User: The target is Rpo11, a subunit of archaeal DNA-directed RNA polymerase, with this sequence: MKVKVVENKTNELKVELDDSTICEALRKELWEDKALVQASYSRKHPIENPILLIQTEGKSAKKALQDAVARLEKKNDEFAKALKAAVK

The starting binder is an antibody Fv: VH: QVQLQQPGAELVKPGASVKLSCKASGYTFKDYMLNWVKQRPGQGLEWIGNIDSFEPNENYNEKFKRKATLTVDTSSSTAYMQLSSLTSDDSAVYYCVRDYGTKDFRLYWGQGTLVTVSA VL: DIVMTQAAPSVSVTPGESVSISCRSSKSLQYGNRSRAVYWFLQRPGQSPQLLIYRASNRASGVPDRFSGSGSGTAFTLRISRVEAEDVGVYYCLQRSYASRTFGAGTKLELK

In silico complex, binder last:
Amino acid sequence: MKVKVVENKTNELKVELDDSTICEALRKELWEDKALVQASYSRKHPIENPILLIQTEGKSAKKALQDAVARLEKKNDEFAKALKAAVK
Amino acid sequence: QVQLQQPGAELVKPGASVKLSCKASGYTFKDYMLNWVKQRPGQGLEWIGNIDSFEPNENYNEKFKRKATLTVDTSSSTAYMQLSSLTSDDSAVYYCVRDYGTKDFRLYWGQGTLVTVSA
Amino acid sequence: DIVMTQAAPSVSVTPGESVSISCRSSKSLQYGNRSRAVYWFLQRPGQSPQLLIYRASNRASGVPDRFSGSGSGTAFTLRISRVEAEDVGVYYCLQRSYASRTFGAGTKLELK
């Protein structure tokens, strides 16, 4: 997994990600934050990595992204626990 | 409960500097930006600037770039604004304001610090 | 800088009636995909300002539904229906474009 910061302003962050699935998961998770104004991604060319755009109010875009990552980590742990219980 | 504790008043002399404090409690300090707002007696509100308490990064109203300096101390959950080269025009109430964020669309205002610049 | 103009310095209203307060920006307001970066505050006498409306039309938490916001581009309106004595104070609009923010001069609401 590679992450490249393309734009880094307090309330506007653009990151290039080399995984479209993670990019979509982050986009959806970011919208759970009430400070979020925009979360979307696009590619200049079909074979290029997506660039995730994050715009916020009230908290920084970097903080919002890190919080979204933390929530995804928690969701993954909860899924692993539930799967273990279900397949016993 | 969210609280922003500011000193009630500061009396200062022309030409001096003052450092106003805003001690935050009742929330995760790093999750929210803090704004500073000026209100001269009987007048309207002016936005001075804000600061990201997660990774300090300041934004200023052009009018205040040479007047105000914003900082944070994350270990004490305290934001500071230093006002320099004070004149009578700087006599005002100064509010710190926690922006809204993750959980709801609530802004929390401190009680304000009345700064009086007098010889 | 974006200038926010509240043309009326004051309005008088009979309790129970409705009033509208106008705010115009010197430029069309946008912030990301969400246009209308206009916010409304009430400052009651002797109190700190209170957020009423964010992003032009959304009520902040705990704000009664008799407060509503509308507008886009350069023209924005706060409407207060069934005005009560506790609504007395000064109303400010604010623009929150990216790095800068500008308040209007305020409109004082008084009861007749």

Where does it sit?

Advisor: It lies across the target's loops around Thr10, Lys34 and Glu57 to Ser60, and reaches the helix carrying Lys62, Lys63 and Gln66. All structures and effects on binding here come from computer prediction, not measurement. Numbering is sequential along each chain; binder residues are marked VH or VL, and unmarked ones are the target's. Each round is compared with the reference, the best design so far.

User: What does VH Glu55Asp do?

Advisor: It is predicted to be harmless, and the reference stays. In CDR-H2, either acid rests against Lys62 and forms a salt bridge with it. The flexible lysine can probably accommodate the shorter partner.

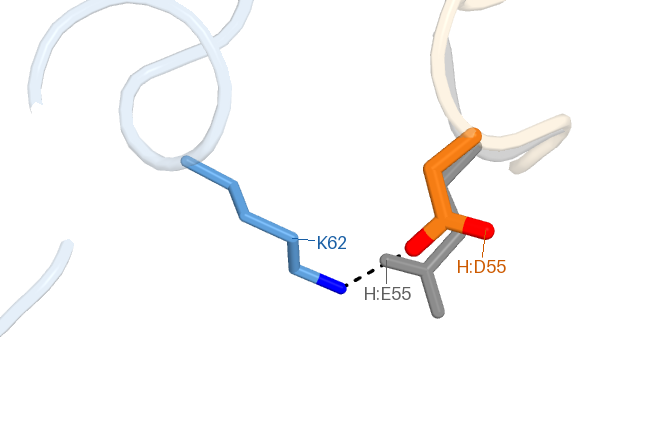
VH Glu55Asp beside Lys62, with the old side chain gray, the new one orange and target residues blue. In every panel, a dashed line is a polar contact in that particular model; the discussion ignores those that don't recur across predictions.

User: And VH Asn57Phe?

Advisor: This scores below the reference and is dropped. The CDR-H2 asparagine hydrogen bonds to Thr10, which a phenylalanine side chain cannot do. The variant has no reliable placement on the target, so blaming that lost bond is an inference.

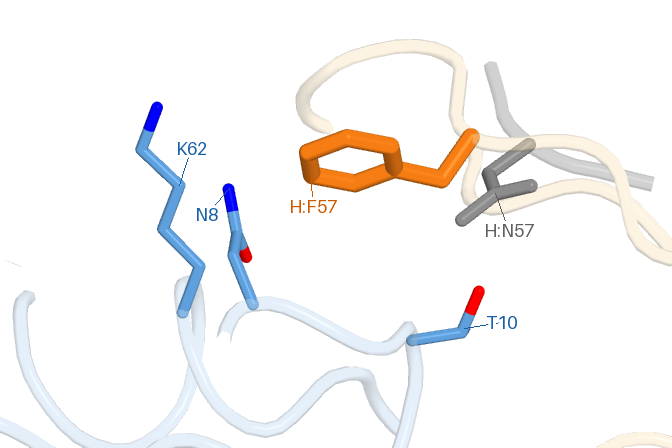
VH Asn57Phe with target Asn8, Thr10 and Lys62.

User: What about VH Met33Leu + Gly101Leu + Thr102Leu?

Advisor: The combination is predicted to bind more tightly and becomes the reference. In CDR-H1, VH Leu33 keeps methionine's contacts with Thr10, Gly58 and Lys59, including the backbone hydrogen bond to Gly58, and adds Ser60. In CDR-H3, VH Gly101 only grazes the target, whereas leucine lies against Lys34, Ala35, Gly58 and Lys59. VH Leu102 gives up threonine's hydrogen bonds to Asp33 and Lys59 for a backbone bond to Lys34 and packing against Ala35, Val37 and Glu57.

Nearby, VH Lys103 gains packing and a backbone bond with Lys34, VH Phe105 leaves that residue, and VH Asp31 reaches Lys59. Leucine plausibly suits the small nonpolar residues and lysine stems here, but no single replacement can take the credit.

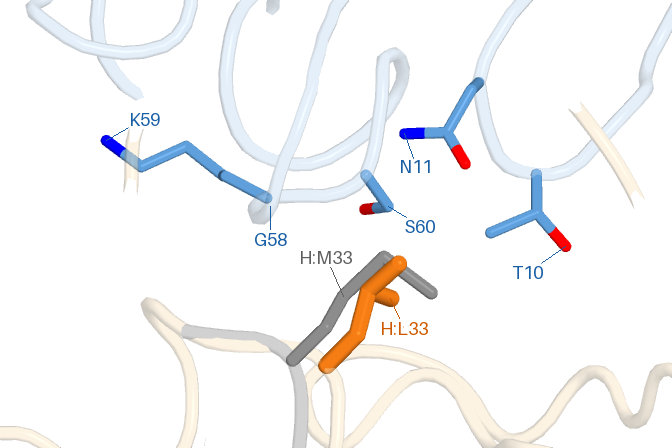
VH Met33Leu with target Thr10, Asn11, Gly58, Lys59 and Ser60.

User: How does VH Asp31Ala + Leu33Lys + Asp52Arg fare?

Advisor: It is expected to be a much weaker binder, so it is set aside. In the reference, VH Asp31 forms a salt bridge with Lys63, VH Leu33 nestles against Gly58 to Ser60, and VH Asp52 in CDR-H2 hydrogen bonds to Ser60. The variant's position is uncertain. Removing acids and adding positive charges beside a lysine-rich surface probably causes repulsion, though the individual effects cannot be separated.

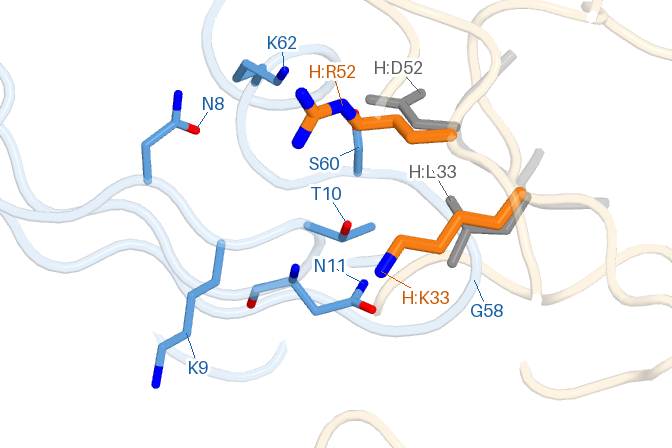
VH Leu33Lys + Asp52Arg, laid onto the earlier design's pose, with nearby target residues including Thr10, Gly58, Ser60 and Lys62.

User: What happens with VL Tyr39Arg?

Advisor: The replacement is predicted to be very harmful and is not kept. This CDR-L1 tyrosine hydrogen bonds to Glu57. Arginine could in principle pair with that acid, yet no dependable binding arrangement emerges. The rigid ring may position its hydroxyl in a way that a flexible, charged chain cannot copy.

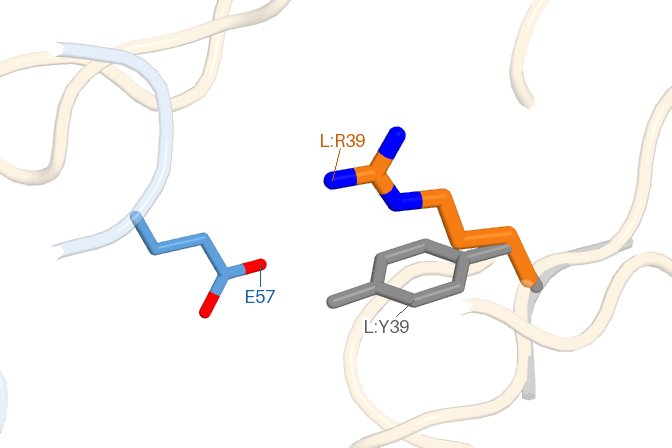
VL Tyr39Arg, laid onto the earlier design's pose, with target Glu57.

User: And VH Phe54Gly?

Advisor: It scores far below the reference, which stands. The CDR-H2 ring lies along Lys62, Lys63 and Gln66, whose long side chains offer hydrocarbon surface despite their polar tips. With glycine, the complex has no trustworthy geometry, probably because that cover on the helix is gone and the loop is looser.

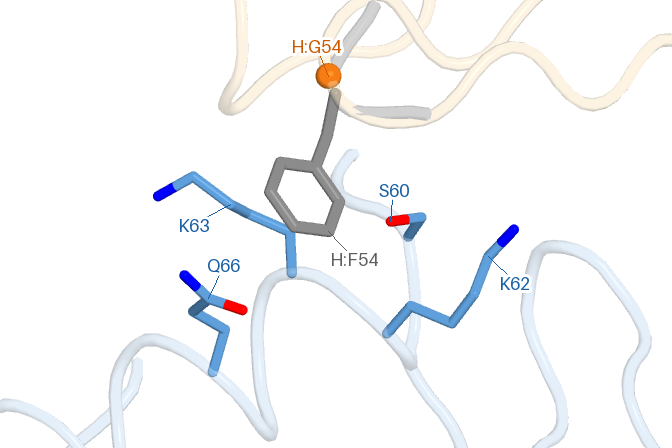
VH Phe54Gly, laid onto the earlier design's pose, with target Ser60, Lys62, Lys63 and Gln66.

User: What does VH Asp52Glu do?

Advisor: The variant is predicted to bind much more weakly and is discarded. Aspartate sits against Ser60 and hydrogen bonds to it, while the glutamate variant cannot be placed with confidence. The charge is the same, so the extra length is the likely problem.

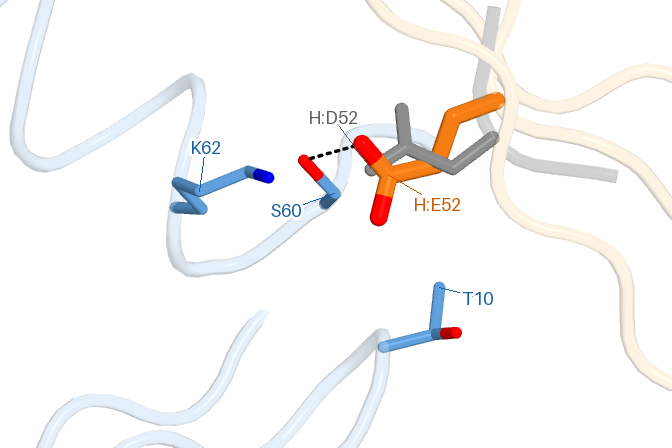
VH Asp52Glu with target Thr10, Ser60 and Lys62.

User: What about VH Tyr32Glu?

Advisor: This is predicted to be very harmful, so tyrosine stays. It only brushes Gly58, and the variant has no well-defined position, so the contacts do not explain the loss. The ring may support CDR-H1 between VH Asp31 and VH Leu33.

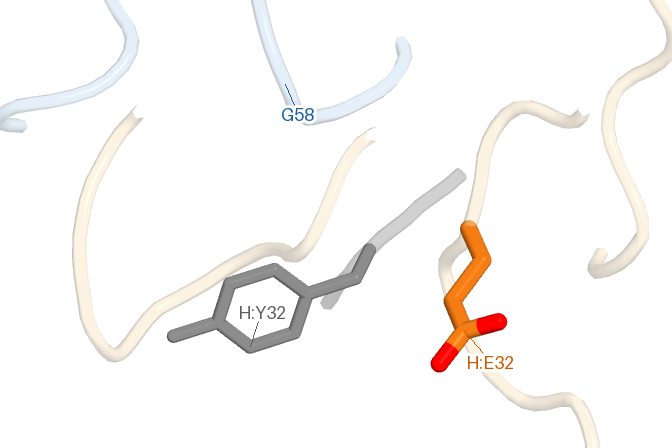
VH Tyr32Glu with target Gly58.

User: And VH Leu33Phe?

Advisor: A much weaker binder is expected, and leucine is retained. It fits among Thr10, Gly58, Lys59 and Ser60, with its backbone bonded to Gly58. Phenylalanine leaves the docking uncertain. Since methionine also fits here, the space seems to accept aliphatic chains but not a broad, rigid ring.

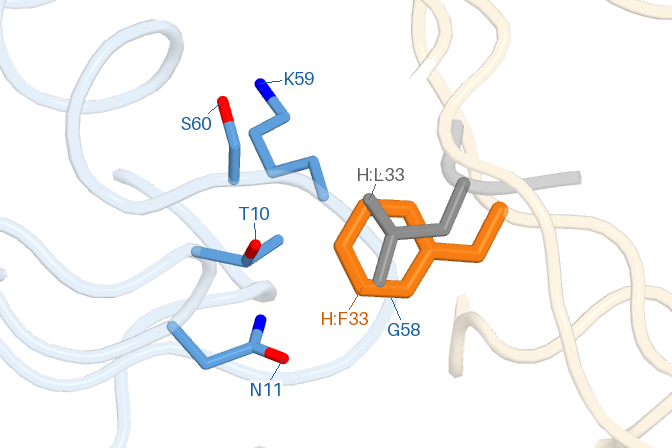
VH Leu33Phe with target Thr10, Asn11, Gly58, Lys59 and Ser60.

User: How does VH Phe105Pro fare?

Advisor: It is predicted to be helpful, and the variant becomes the reference. Neither residue makes lasting contact with the target from this CDR-H3 position, so direct contacts cannot account for the gain. Proline restricts the backbone and may steady the loop in its bound shape.

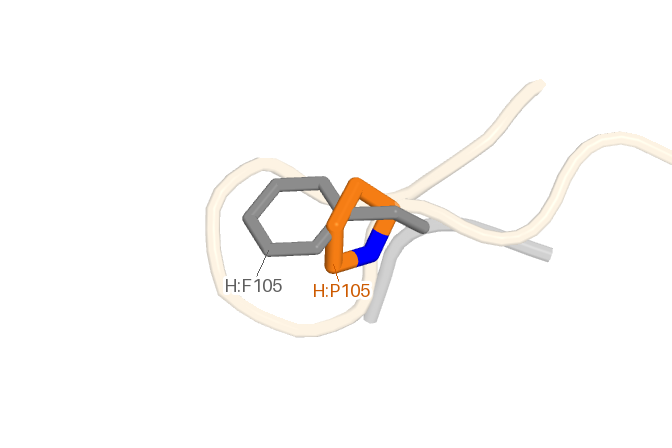
VH Phe105Pro, with no target residue close enough to be drawn.

User: What happens with VH Tyr32His?

Advisor: It scores level with the reference and is not adopted. Histidine, like tyrosine, only skims Gly58. Taken with the glutamate result, this suggests that the position needs a ring, perhaps for loop structure, while the hydroxyl is dispensable.

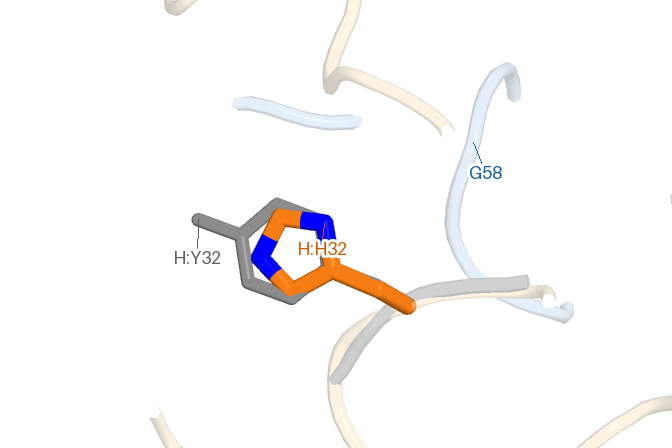
VH Tyr32His with target Gly58.

User: And VH Lys103Arg?

Advisor: The replacement is predicted to be harmless, and lysine stays. In CDR-H3, both residues lie against Lys34 and share a backbone hydrogen bond with it. Arginine also bonds to the backbone of Asp33 and Leu36, without a clear benefit, perhaps because these bonds merely replace ones to water.

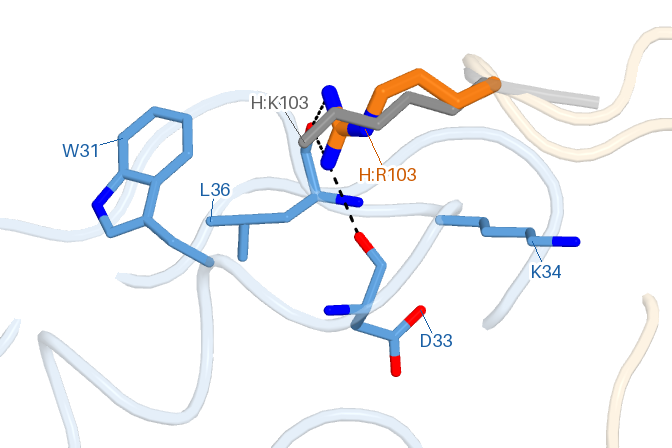
VH Lys103Arg with target Trp31, Asp33, Lys34 and Leu36.

User: What about VL Arg96Lys?

Advisor: It is predicted to bind about as tightly, leaving the reference unchanged. The CDR-L3 arginine packs against Glu57 and forms a salt bridge with it. Lysine loses the packing but keeps the bridge, which suggests that charge matters more than shape here.

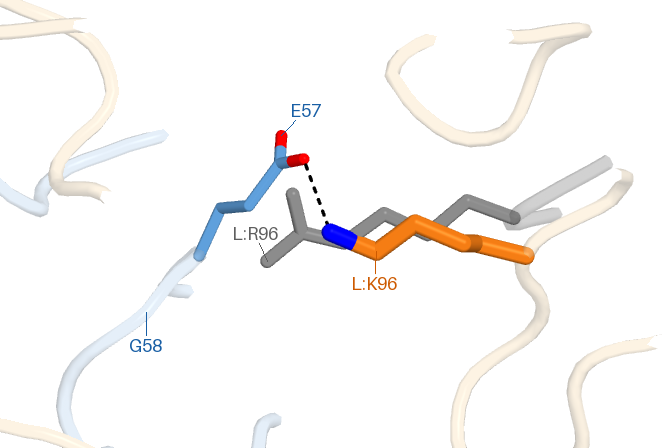
VL Arg96Lys with target Glu57 and Gly58.

User: What does VH Leu101Pro do?

Advisor: This scores far below the reference and is dropped. Leucine now covers Lys34, Ala35 and Gly58, whereas the proline variant finds no convincing fit. Lost packing may contribute, but the starting design docks with glycine here, so proline probably also distorts the CDR-H3 backbone.

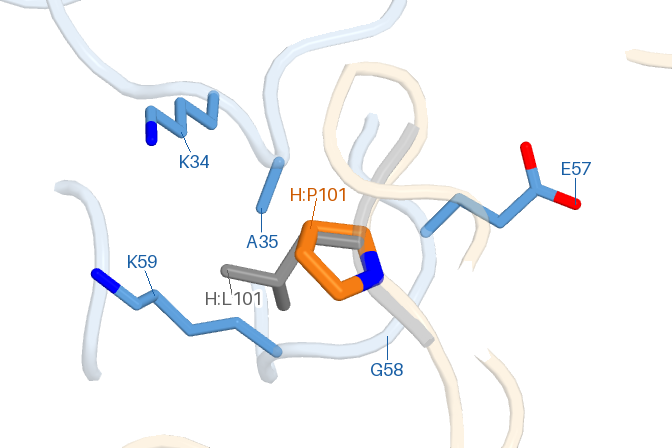
VH Leu101Pro with target Lys34, Ala35, Glu57, Gly58 and Lys59.

User: And VH Tyr100Gly?

Advisor: The variant is expected to be a stronger binder and takes over as the reference. The CDR-H3 tyrosine presses against Glu57 and hydrogen bonds to it, while glycine makes only glancing contact with Glu57 and Gly58. VH Leu102 picks up packing against Ala35, a contact also seen when it was introduced. Removing the ring may let the loop settle better, with VL Tyr39 and VL Arg96 still engaging Glu57.

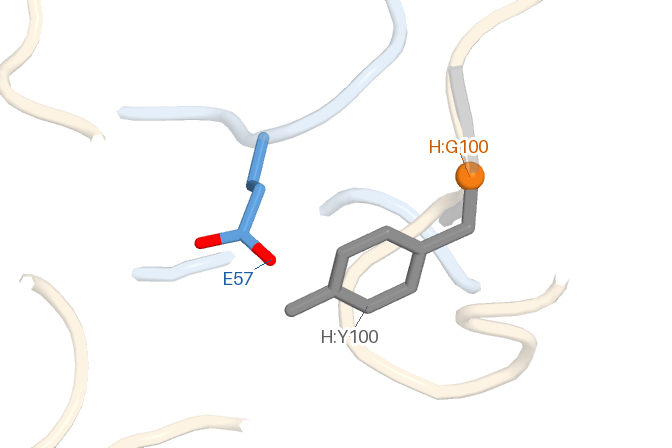
VH Tyr100Gly with target Glu57.

User: How does VH Asp31Gln + Asn57Tyr + Asn59Gln fare?

Advisor: It is predicted to bind far more weakly and is not carried forward. VH Gln31 hydrogen bonds to Lys59 and Asp67 and removes a like-charge pairing with Asp67, but the salt bridge to Lys63 becomes simple packing. In CDR-H2, both asparagines lose their hydrogen bonds to Thr10: VH Tyr57 instead leans on Lys9 and Thr10, and VH Gln59 on Thr10. The new contacts apparently fail to repay the lost ones, though no replacement can be singled out.

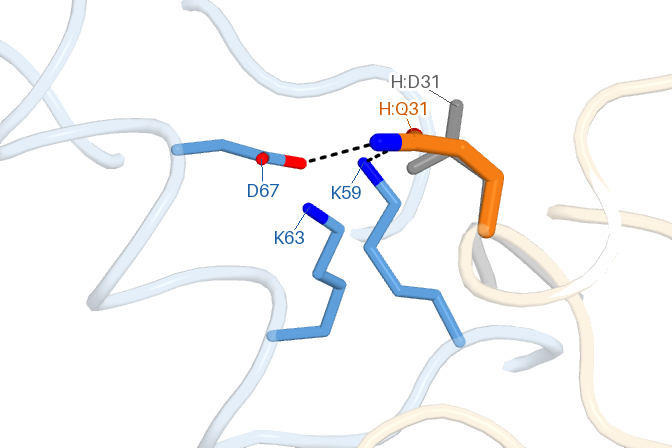
VH Asp31Gln with target Lys59, Lys63 and Asp67.

User: What does VH Asp52Glu do on this reference?

Advisor: Again it is predicted to be very harmful, and aspartate stays. Glutamate keeps the packing and hydrogen bond with Ser60 but loses the salt bridge that aspartate now makes with Lys62. VH Leu33 also parts from Ser60, and VH Phe54 from Lys62. The longer chain seems to push its neighbours out of place.

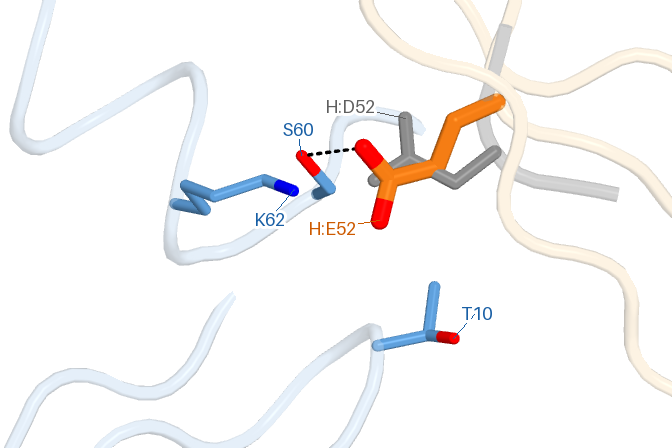
VH Asp52Glu with target Thr10, Ser60 and Lys62.

User: And VH Lys103Arg on this reference?

Advisor: It scores about the same, so lysine remains. Arginine again preserves the Lys34 contacts and adds bonds to the backbone of Asp33 and Leu36, while VH Leu33 loses touch with Ser60. Either long, basic residue appears to serve.

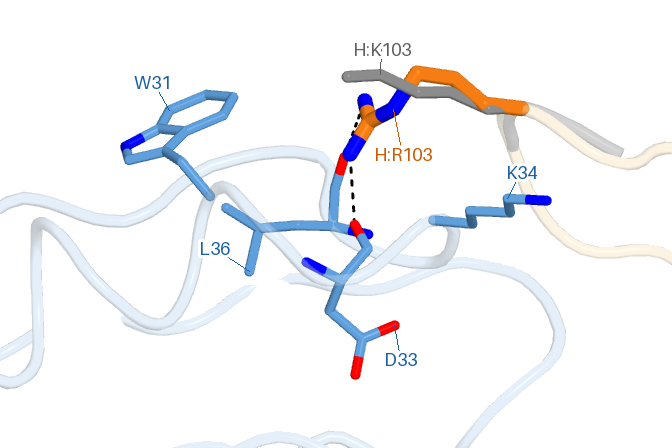
VH Lys103Arg with target Trp31, Asp33, Lys34 and Leu36.

User: Which design comes out best overall?

Advisor: The one carrying VH Met33Leu + Tyr100Gly + Gly101Leu + Thr102Leu + Phe105Pro, with VL unchanged. It is predicted to bind far more tightly than the start, with a confidently modelled interface.

Its sequence is: VH: QVQLQQPGAELVKPGASVKLSCKASGYTFKDYLLNWVKQRPGQGLEWIGNIDSFEPNENYNEKFKRKATLTVDTSSSTAYMQLSSLTSDDSAVYYCVRDGLLKDPRLYWGQGTLVTVSA VL: DIVMTQAAPSVSVTPGESVSISCRSSKSLQYGNRSRAVYWFLQRPGQSPQLLIYRASNRASGVPDRFSGSGSGTAFTLRISRVEAEDVGVYYCLQRSYASRTFGAGTKLELK

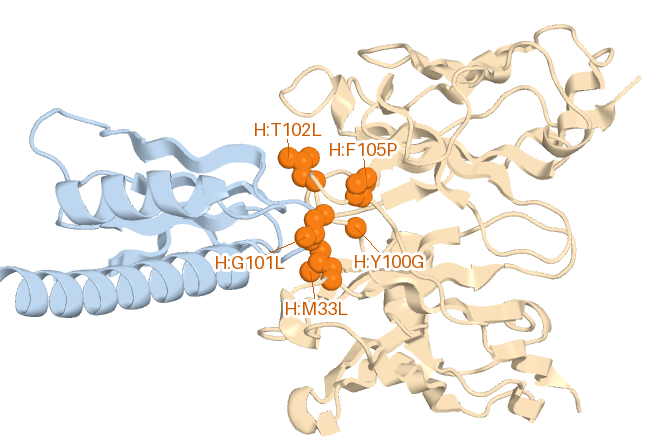
The whole final complex, with the target pale blue, the binder pale orange and side chains that differ from the start as orange spheres.

User: What does this target want from a binder?

Advisor: The predictions favor aliphatic packing on its loops, surrounded by well-placed polar partners. Leucines at VH 33, 101 and 102, favored as a set, cover Lys34, Ala35, Val37 and Glu57 to Ser60, while backbone bonds hold Lys34 and Gly58. Glycine at VH 100 and proline at VH 105 are preferred, possibly for the shape they give CDR-H3.

Toward Ser60 and the lysine-rich helix, the predictions favor the short aspartate at VH 52 and the ring of VH Phe54, with either acid accepted at VH 55. VH Asp31 pairs with Lys63, and VH Asn57 and VH Asn59 bond to Thr10, though only VH 57 is tested alone. Glu57 is served by VL Tyr39 and a positive charge at VL 96. Either basic residue works at VH 103, and tyrosine or histidine at VH 32.

They disfavor trading acids for positive charge near the lysines, phenylalanine at VH 33 or 57, glutamate at VH 32 or 52, glycine at VH 54, proline at VH 101 and arginine at VL 39.